Target, a cupin domain protein from Actinomycetes: MASVTPDGITRTELQRHLSPASGWELVQTLVQIPRGLESGRHSHPGVEVGYIIQGDVMMEFDDRAPQRLRSGDPFFIPLGAIHNARNIGKVETKMLSTYLIEEGEPLVIPHQ

Starting binder, a 126-residue nanobody (VHH): EVQLVESGGGVVQPGGSLRLSCAASGFISSSKWMYWYRQAAGIERELIASISRGGITVYVDSVKGRFTISRDNSENTMYLQMNSLRAEDTGLYYCAKYDRSLASPNSYGTLEDYVWGQGTLVTVSS

The two are predicted to dock like this:
Amino acid sequence: MASVTPDGITRTELQRHLSPASGWELVQTLVQIPRGLESGRHSHPGVEVGYIIQGDVMMEFDDRAPQRLRSGDPFFIPLGAIHNARNIGKVETKMLSTYLIEEGEPLVIPHQ
Amino acid sequence: EVQLVESGGGVVQPGGSLRLSCAASGFISSSKWMYWYRQAAGIERELIASISRGGITVYVDSVKGRFTISRDNSENTMYLQMNSLRAEDTGLYYCAKYDRSLASPNSYGTLEDYVWGQGTLVTVSS
Repeated sequence: MASVTPDGITRTELQRHLSPASGWELVQTLVQIPRGLESGRHSHPGVEVGYIIQGDVMMEFDDRAPQRLRSGDPFFIPLGAIHNARNIGKVETKMLSTYLIEEGEPLVIPHQ
Repeated sequence: EVQLVESGGGVVQPGGSLRLSCAASGFISSSKWMYWYRQAAGIERELIASISRGGITVYVDSVKGRFTISRDNSENTMYLQMNSLRAEDTGLYYCAKYDRSLASPNSYGTLEDYVWGQGTLVTVSS
């Protein structure tokens, strides 16, 4: 089921499962970021591993140098790392994001 | 309904210490994380520290090594020990907790889905 944020990006939950680690769950989403848009500064109550399906992305961090990512590139967001995925390309960004987060917690913790 | 009440704010000189408390009352939702945010004048709230029920802690870089978040689950209370305070630490400090009952089924977490305390003011000045 797709969810559209006020800034026009889409997170579609693909699957959600309890993990073998008690109290944690796996959530996988397709993230779509239209040209010229960005996810906004946020963190997660867990970790994220991801893969750029399509597009050119600047993954911006509060505490480290940004990463430039394109189709075929993986990325990792550590627990609590504040980051922003900005579409710097000419097409919609599509990324496959998989989260290991604590059960019952929000997927996104906004930092404004 | 969950209510959060912060206390412990005050006026302190640079290099000083304060200990903030956040008491939760009412039904505690299934959410296990609690958060400290702060808000300086003219700036949006920023998350500065968080703690899981099991004691996993996360800090933003600006407070690492100076602030310590902790909780007492038997008292439904969260604490923030603030040491080596600086002028830039001045602001309103809020505790917050995610409440899934405030979220729509498709919500992935917005600040509207959180229960907030009233804030406690910390002023660091000489």

The site centered on the target's C-terminal stretch, where the acidic Glu102 and Glu105 lead into a nonpolar run from Pro106 to Pro110. Numbering is sequential along each chain and follows no antibody scheme. In the starting design, the binder's CDR1 faced the two glutamates, CDR2 lay against target Trp24, Leu79 and Gly80, and CDR3 covered the nonpolar run and reached the target's N-terminus. All structures and outcomes here were computed rather than measured, with each mutation's effect inferred from a predicted interface.

Each mutant was made from, and compared with, the best design up to that point, which I'll call the reference.

Carrying Trp33Tyr, the binder was predicted to attach to the target far less firmly. Trp33, in CDR1, had rested against target Pro45, Glu102 and Glu105, hydrogen bonding to Glu102 through its side chain and to Glu105 through its backbone. The tyrosine mutant could not be placed reliably on the target. Tyrosine is also aromatic and can donate a hydrogen bond, so the likely problem was geometry: its ring is smaller and its donor sits elsewhere.

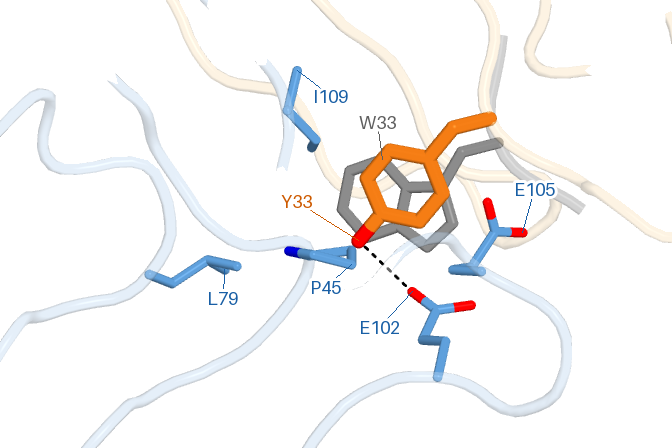
Trp33Tyr beside target Pro45, Glu102 and Glu105, with the old side chain in gray, the new one in orange and target residues in blue. In every panel, a dashed line is a polar contact in that particular model; the text goes by what most predictions agree on, which may be fewer bonds.

The predicted outcome of Tyr35Leu/Tyr98Leu/Asn106Pro for engagement of the target was a loss. In the reference, Tyr35 of CDR1 touched target Ile109, while in CDR3 Tyr98 lay on target Pro106 and Asn106 made a backbone hydrogen bond to target Ser3. No dependable complex emerged for the mutant. Leucines lack the flat ring faces, and proline restricts the backbone and removes its NH, so any of the three could have been responsible.

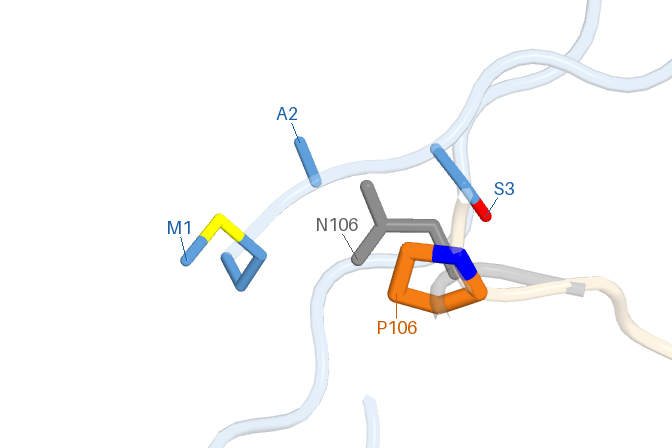
Asn106Pro next to target Met1, Ala2 and Ser3.

With Trp33Glu, the modelled complex formed far less readily, and the binder's position was uncertain. The mutation removed the ring that had covered target Pro45 and put a negative charge where the side chain had faced target Glu102 and Glu105. Lost packing together with repulsion is the natural reading.

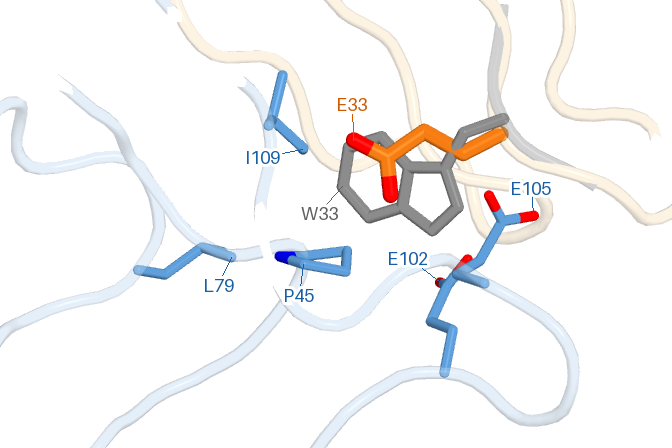
Trp33Glu among target Pro45, Leu79, Glu102 and Glu105.

Trp33His/Tyr114Leu was computed to be unfavorable for binding, and it gave no trustworthy arrangement to inspect. Histidine retains a ring NH but is shorter than tryptophan, so it may have struggled to span target Pro45 and Glu102. Binder Tyr114, in CDR3, had only grazed the target's nonpolar run, but its share of the loss could not be separated out.

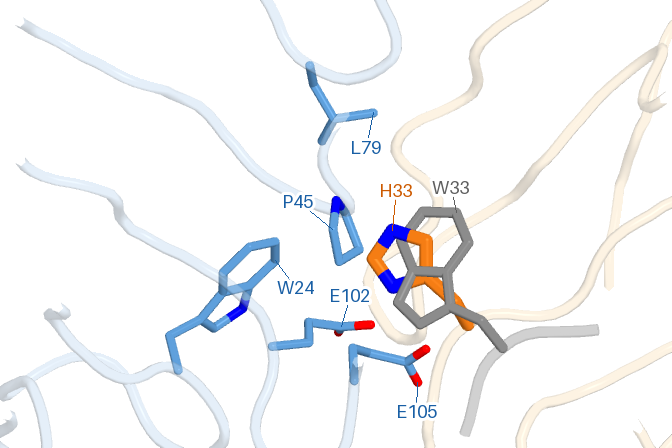
Trp33His with target Trp24, Pro45, Glu102 and Glu105.

With Tyr98Asn/Tyr108Phe, the binder was expected to hold the target much less firmly. Tyr108, in CDR3, had nestled against target Ser3, Arg11 and Leu107, and its backbone had paired with that of target Leu107 and Val108. Phenylalanine drops only the hydroxyl, whereas asparagine at 98 gives up the whole ring that had met target Pro106. The mutant's placement was too uncertain to show which mattered more.

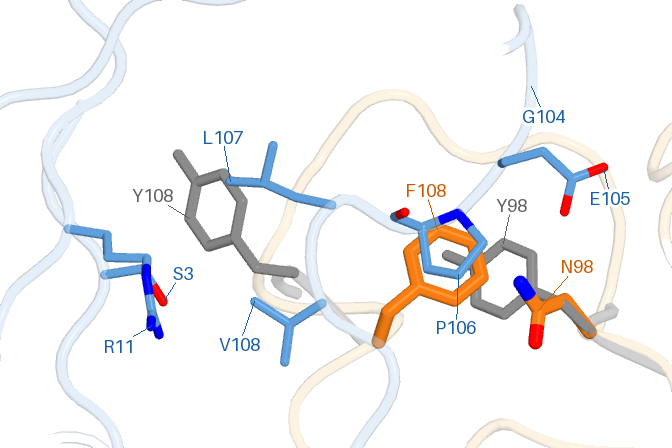
Tyr98Asn and Tyr108Phe laid onto the reference pose, with target Ser3, Arg11, Pro106 and Leu107.

For Trp33Arg, the predicted outcome was an improvement in engagement. Arginine formed a salt bridge with target Glu102 and kept both the packing and the backbone hydrogen bond to target Glu105, though it no longer covered Pro45. Next door, binder Lys32 traded its backbone bond to target Glu105 for a salt bridge and also bonded to the backbone of target Gly104. Hydrogen bonds from binder Ser31 to target Glu105 and from binder Tyr108 to target Val108 were lost. A long cationic side chain apparently suited this acidic patch well enough to cover those costs, and the mutant became the reference.

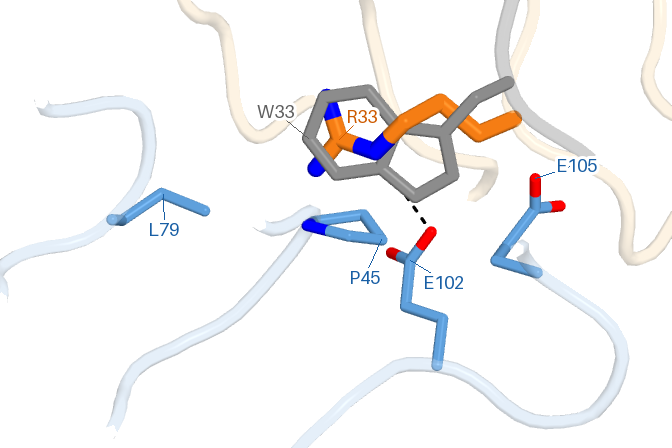
Trp33Arg near target Pro45, Leu79, Glu102 and Glu105.

After Arg33Trp/Val58Phe/Asp113Gly, the complex was predicted to form more readily. The returning tryptophan regained its earlier contacts and also reached target Leu79 and Ile109. In CDR2, Phe58 lay on target Leu79 and Gly80 as valine had, but offered a larger nonpolar surface. Position 113, in CDR3, had no stable contact before or after. Binder Tyr108 gained hydrogen bonds to target Glu13 and Arg16, while binder Lys32 lost its new salt bridge.

Since tryptophan alone had ranked below arginine, the gain presumably involved Phe58, Gly113 or both. All three mutations went into the new reference.

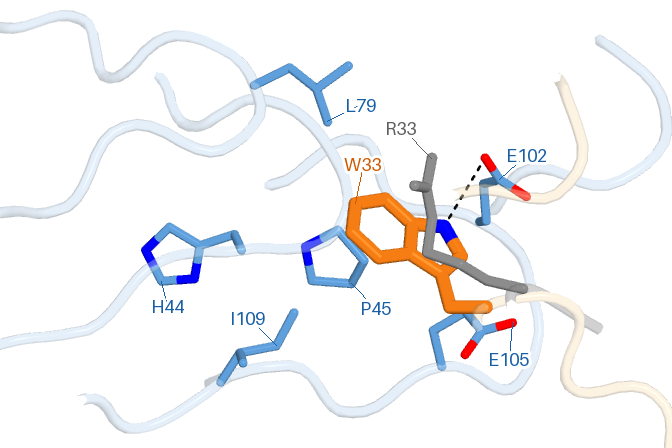
Arg33Trp surrounded by target Pro45, Leu79, Glu102, Glu105 and Ile109.

Arg100Pro/Gly109Pro came out as strongly unfavorable for predicted binding. Arg100, in CDR3, had formed a salt bridge with target Glu25 despite lying against the like-charged target Arg16, and binder Gly109 had brushed target Val108 and Pro110. The mutant found no convincing fit. Besides removing the charge needed for that bridge, two prolines may have forced CDR3 out of shape.

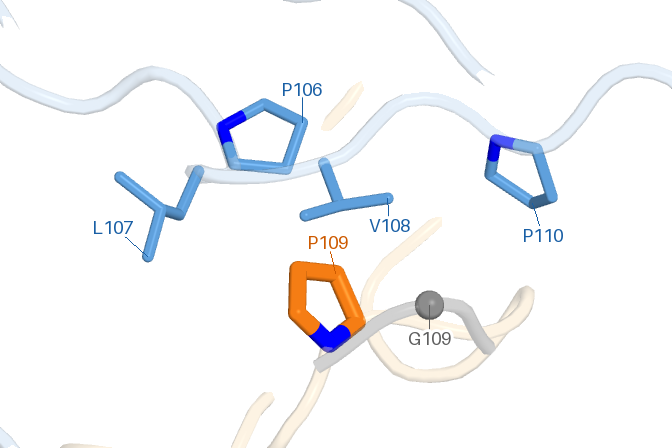
Gly109Pro alongside target Pro106, Leu107, Val108 and Pro110.

Carrying Tyr98Asp/Thr110Arg, the binder was modelled as attaching far less firmly, with no well-defined position on the target. Binder Tyr98 had leaned on target Glu105 and Pro106, so aspartate probably both removed packing and brought a negative charge up to a glutamate. Binder Thr110 had made no lasting contact, although an arginine there could have done harm of its own.

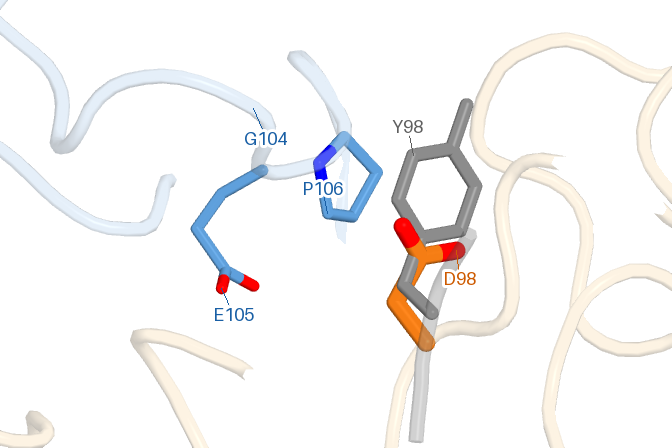
Tyr98Asp facing target Gly104, Glu105 and Pro106.

The computed result of Arg100His/Tyr108Phe was a large loss of engagement, and the mutant's contacts could not be read with confidence. Histidine is shorter than arginine and mostly neutral, making it a poor replacement in the salt bridge to target Glu25. Phenylalanine lacks the hydroxyl with which binder Tyr108 had bonded to target Glu13 and Arg16. Both mutants containing Tyr108Phe fared very badly, but neither tested it alone.

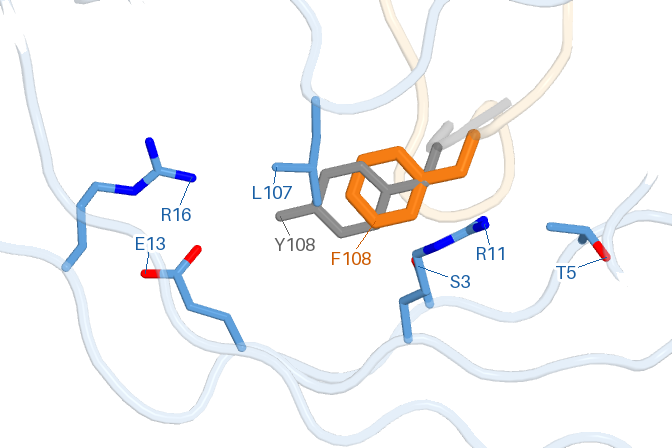
Tyr108Phe with target Arg11, Glu13, Arg16 and Leu107.

With Ser31Arg/Trp33Arg, the predicted complex formed more readily. Arg33 again paired with target Glu102, binder Lys32 recovered its bonds to target Gly104 and Glu105, and binder Tyr35 hydrogen bonded to that same Glu105. In exchange, some packing on target Pro45, Leu79 and Ile109 disappeared, as did the bond from binder Tyr108 to target Arg16. Arg31 gave up serine's hydrogen bond to target Glu105 and found no steady partner, so any help from it may have been longer-range attraction to the acidic patch. This became the reference.

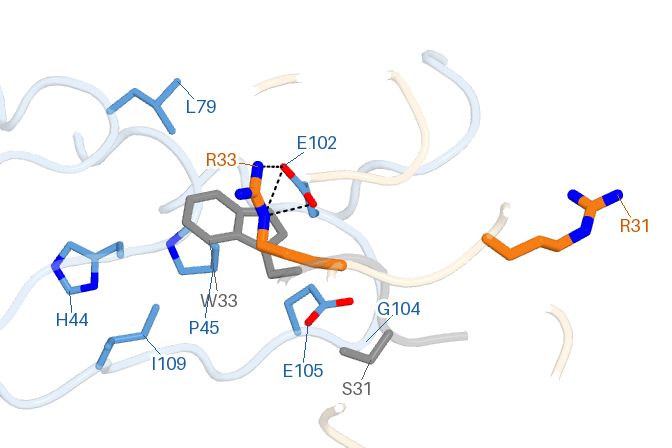
Ser31Arg and Trp33Arg near target Pro45, Glu102, Gly104 and Glu105.

Arg33Tyr/Gly109Trp was predicted to be highly unfavorable. Tyr33 sat against target Pro45, Glu102 and Glu105 but made neither arginine's salt bridge nor its backbone hydrogen bond, although binder Arg53 picked up a bridge to target Glu102. Trp109 spread across a patch including target Thr5, Pro6, Ser39 and His42, while binder Tyr35, Tyr98 and Arg100 each lost some packing. Tyrosine at 33 had already done poorly alone, and the bulk at 109 may also have disturbed the fit despite its added contacts.

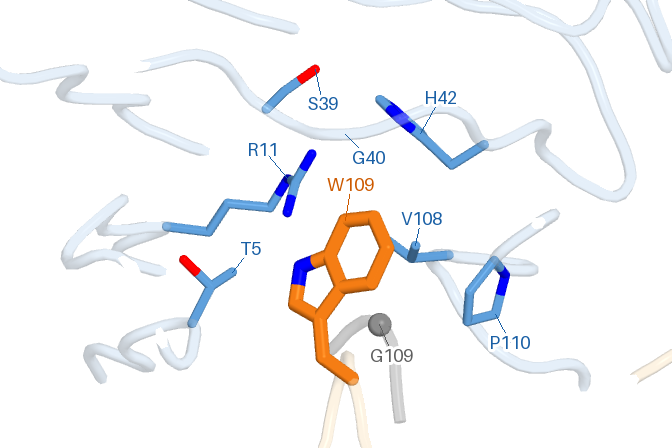
Gly109Trp among target Thr5, Ser39, His42, Val108 and Pro110.

Bearing Gly109Lys, the binder was expected to attach less firmly. Where glycine had only skimmed the surface, lysine made a salt bridge with target Asp7. However, binder Tyr98 came away from target Gly104, Asn106 lost its packing on target Ser3, and Tyr108 lost its hydrogen bond to target Glu13. I'd infer that glycine's small size or backbone freedom let CDR3 seat properly, which was worth more than a new ion pair.

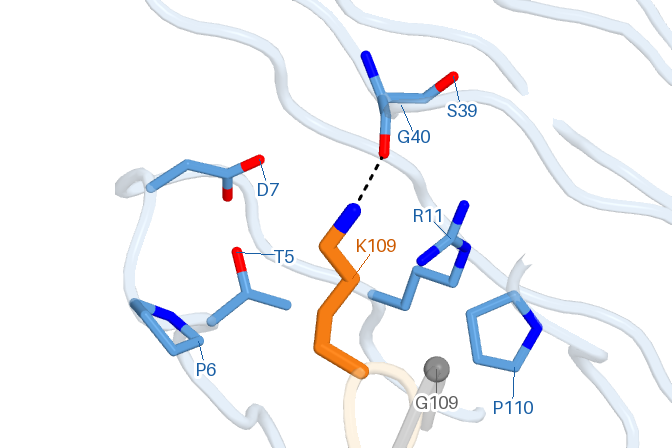
Gly109Lys beside target Thr5, Pro6, Asp7 and Pro110.

The outcome of Tyr114Leu for modelled engagement was a loss. In this reference, binder Tyr114 rested on target Pro106, and leucine did not maintain the contact. Binder Tyr35 also left that proline, while Tyr108 gained packing on target Ser3. The ring at 114 probably helped enclose the proline, a residue that often sits well against aromatic faces.

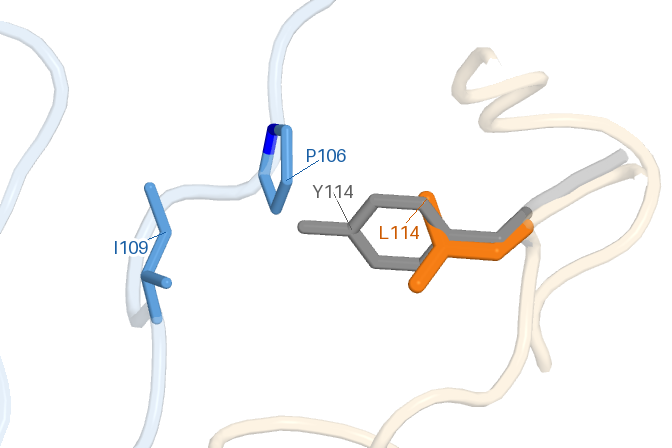
Tyr114Leu opposite target Pro106 and Ile109.

After Ser29Ile/Arg33Trp, the complex was computed to form more readily. Trp33 covered target Pro45, Leu79, Glu105 and Ile109 and hydrogen bonded to both glutamates. Meanwhile Arg53, in CDR2, took over the salt bridge to target Glu102, so the binder had tryptophan's packing and the ion pair together. Binder Tyr35 shifted from target Glu105 and Pro106 to Ile109.

Position 29, in CDR1, had no persistent contact as either serine or isoleucine, so the contacts do not explain its role, if it had one. Both mutations were carried into the reference.

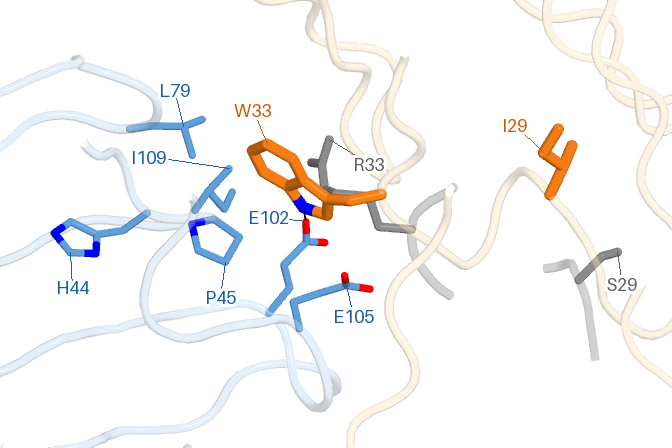
Ser29Ile and Arg33Trp with target Pro45, Leu79, Glu102, Glu105 and Ile109.

Trp33Phe/Tyr114Leu was very unfavorable for predicted binding. Phe33 kept much of the packing and the backbone bond to target Glu105, but it lost target Ile109 and had no donor for target Glu102. Leu114 made no steady contact where tyrosine had lightly touched target Pro106 and Ile109. New contacts from binder Tyr35, Arg53 and Ile56 did not compensate. The missing indole NH is a plausible cause, though Tyr114Leu had already been costly alone in the previous reference.

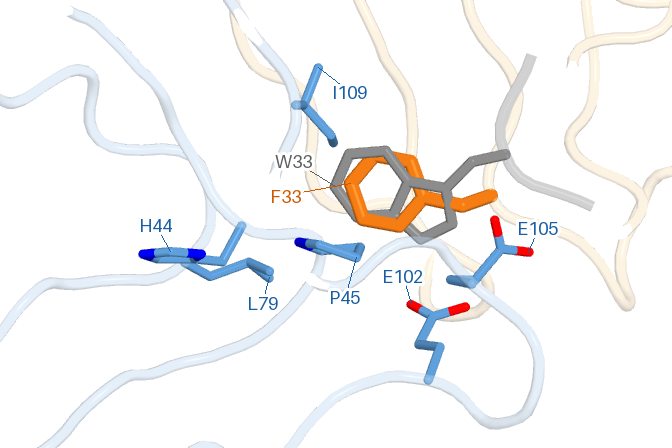
Trp33Phe amid target Pro45, Leu79, Glu102, Glu105 and Ile109.

The best design overall was the starting nanobody with Ser29Ile/Ser31Arg/Val58Phe/Asp113Gly. Its interface was confidently predicted and ranked far above that of the start.

Its sequence: EVQLVESGGGVVQPGGSLRLSCAASGFIISRKWMYWYRQAAGIERELIASISRGGITFYVDSVKGRFTISRDNSENTMYLQMNSLRAEDTGLYYCAKYDRSLASPNSYGTLEGYVWGQGTLVTVSS

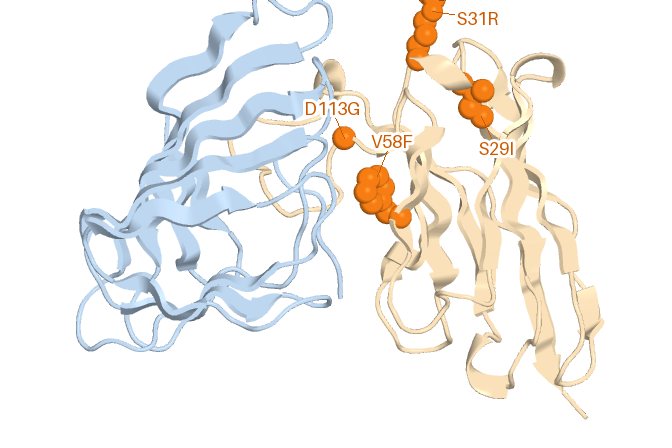
The whole complex, with the target in pale blue, the binder in pale orange and the side chains that differ from the start as orange spheres.

For anyone designing against this site, the predictions favored a long side chain at binder position 33 that could donate a hydrogen bond to target Glu102 while the backbone held target Glu105. Tryptophan and arginine both served, and the best design combined Trp33 with salt bridges from binder Lys32 and Arg53 to those glutamates. Around that center they favored aromatics: Tyr35, Tyr98 and Tyr114 along the target's nonpolar run, Phe58 on target Leu79 and Gly80, and Tyr108 on target Arg11 and Leu107 with its hydroxyl toward target Glu13. Binder Arg100 supplied a further salt bridge, to target Glu25. Most of these assignments rest on combined mutations or modelled contacts, and Ile29, Arg31 and Gly113 came along without steady contacts or separate tests.

The predictions disfavored tyrosine or glutamate at binder position 33, lysine in place of Gly109, and leucine in place of Tyr114. In combinations, they also went against histidine or phenylalanine at 33, nonaromatic residues at 98, loss of Arg100 or the Tyr108 hydroxyl, tryptophan at 109, and new prolines in CDR3.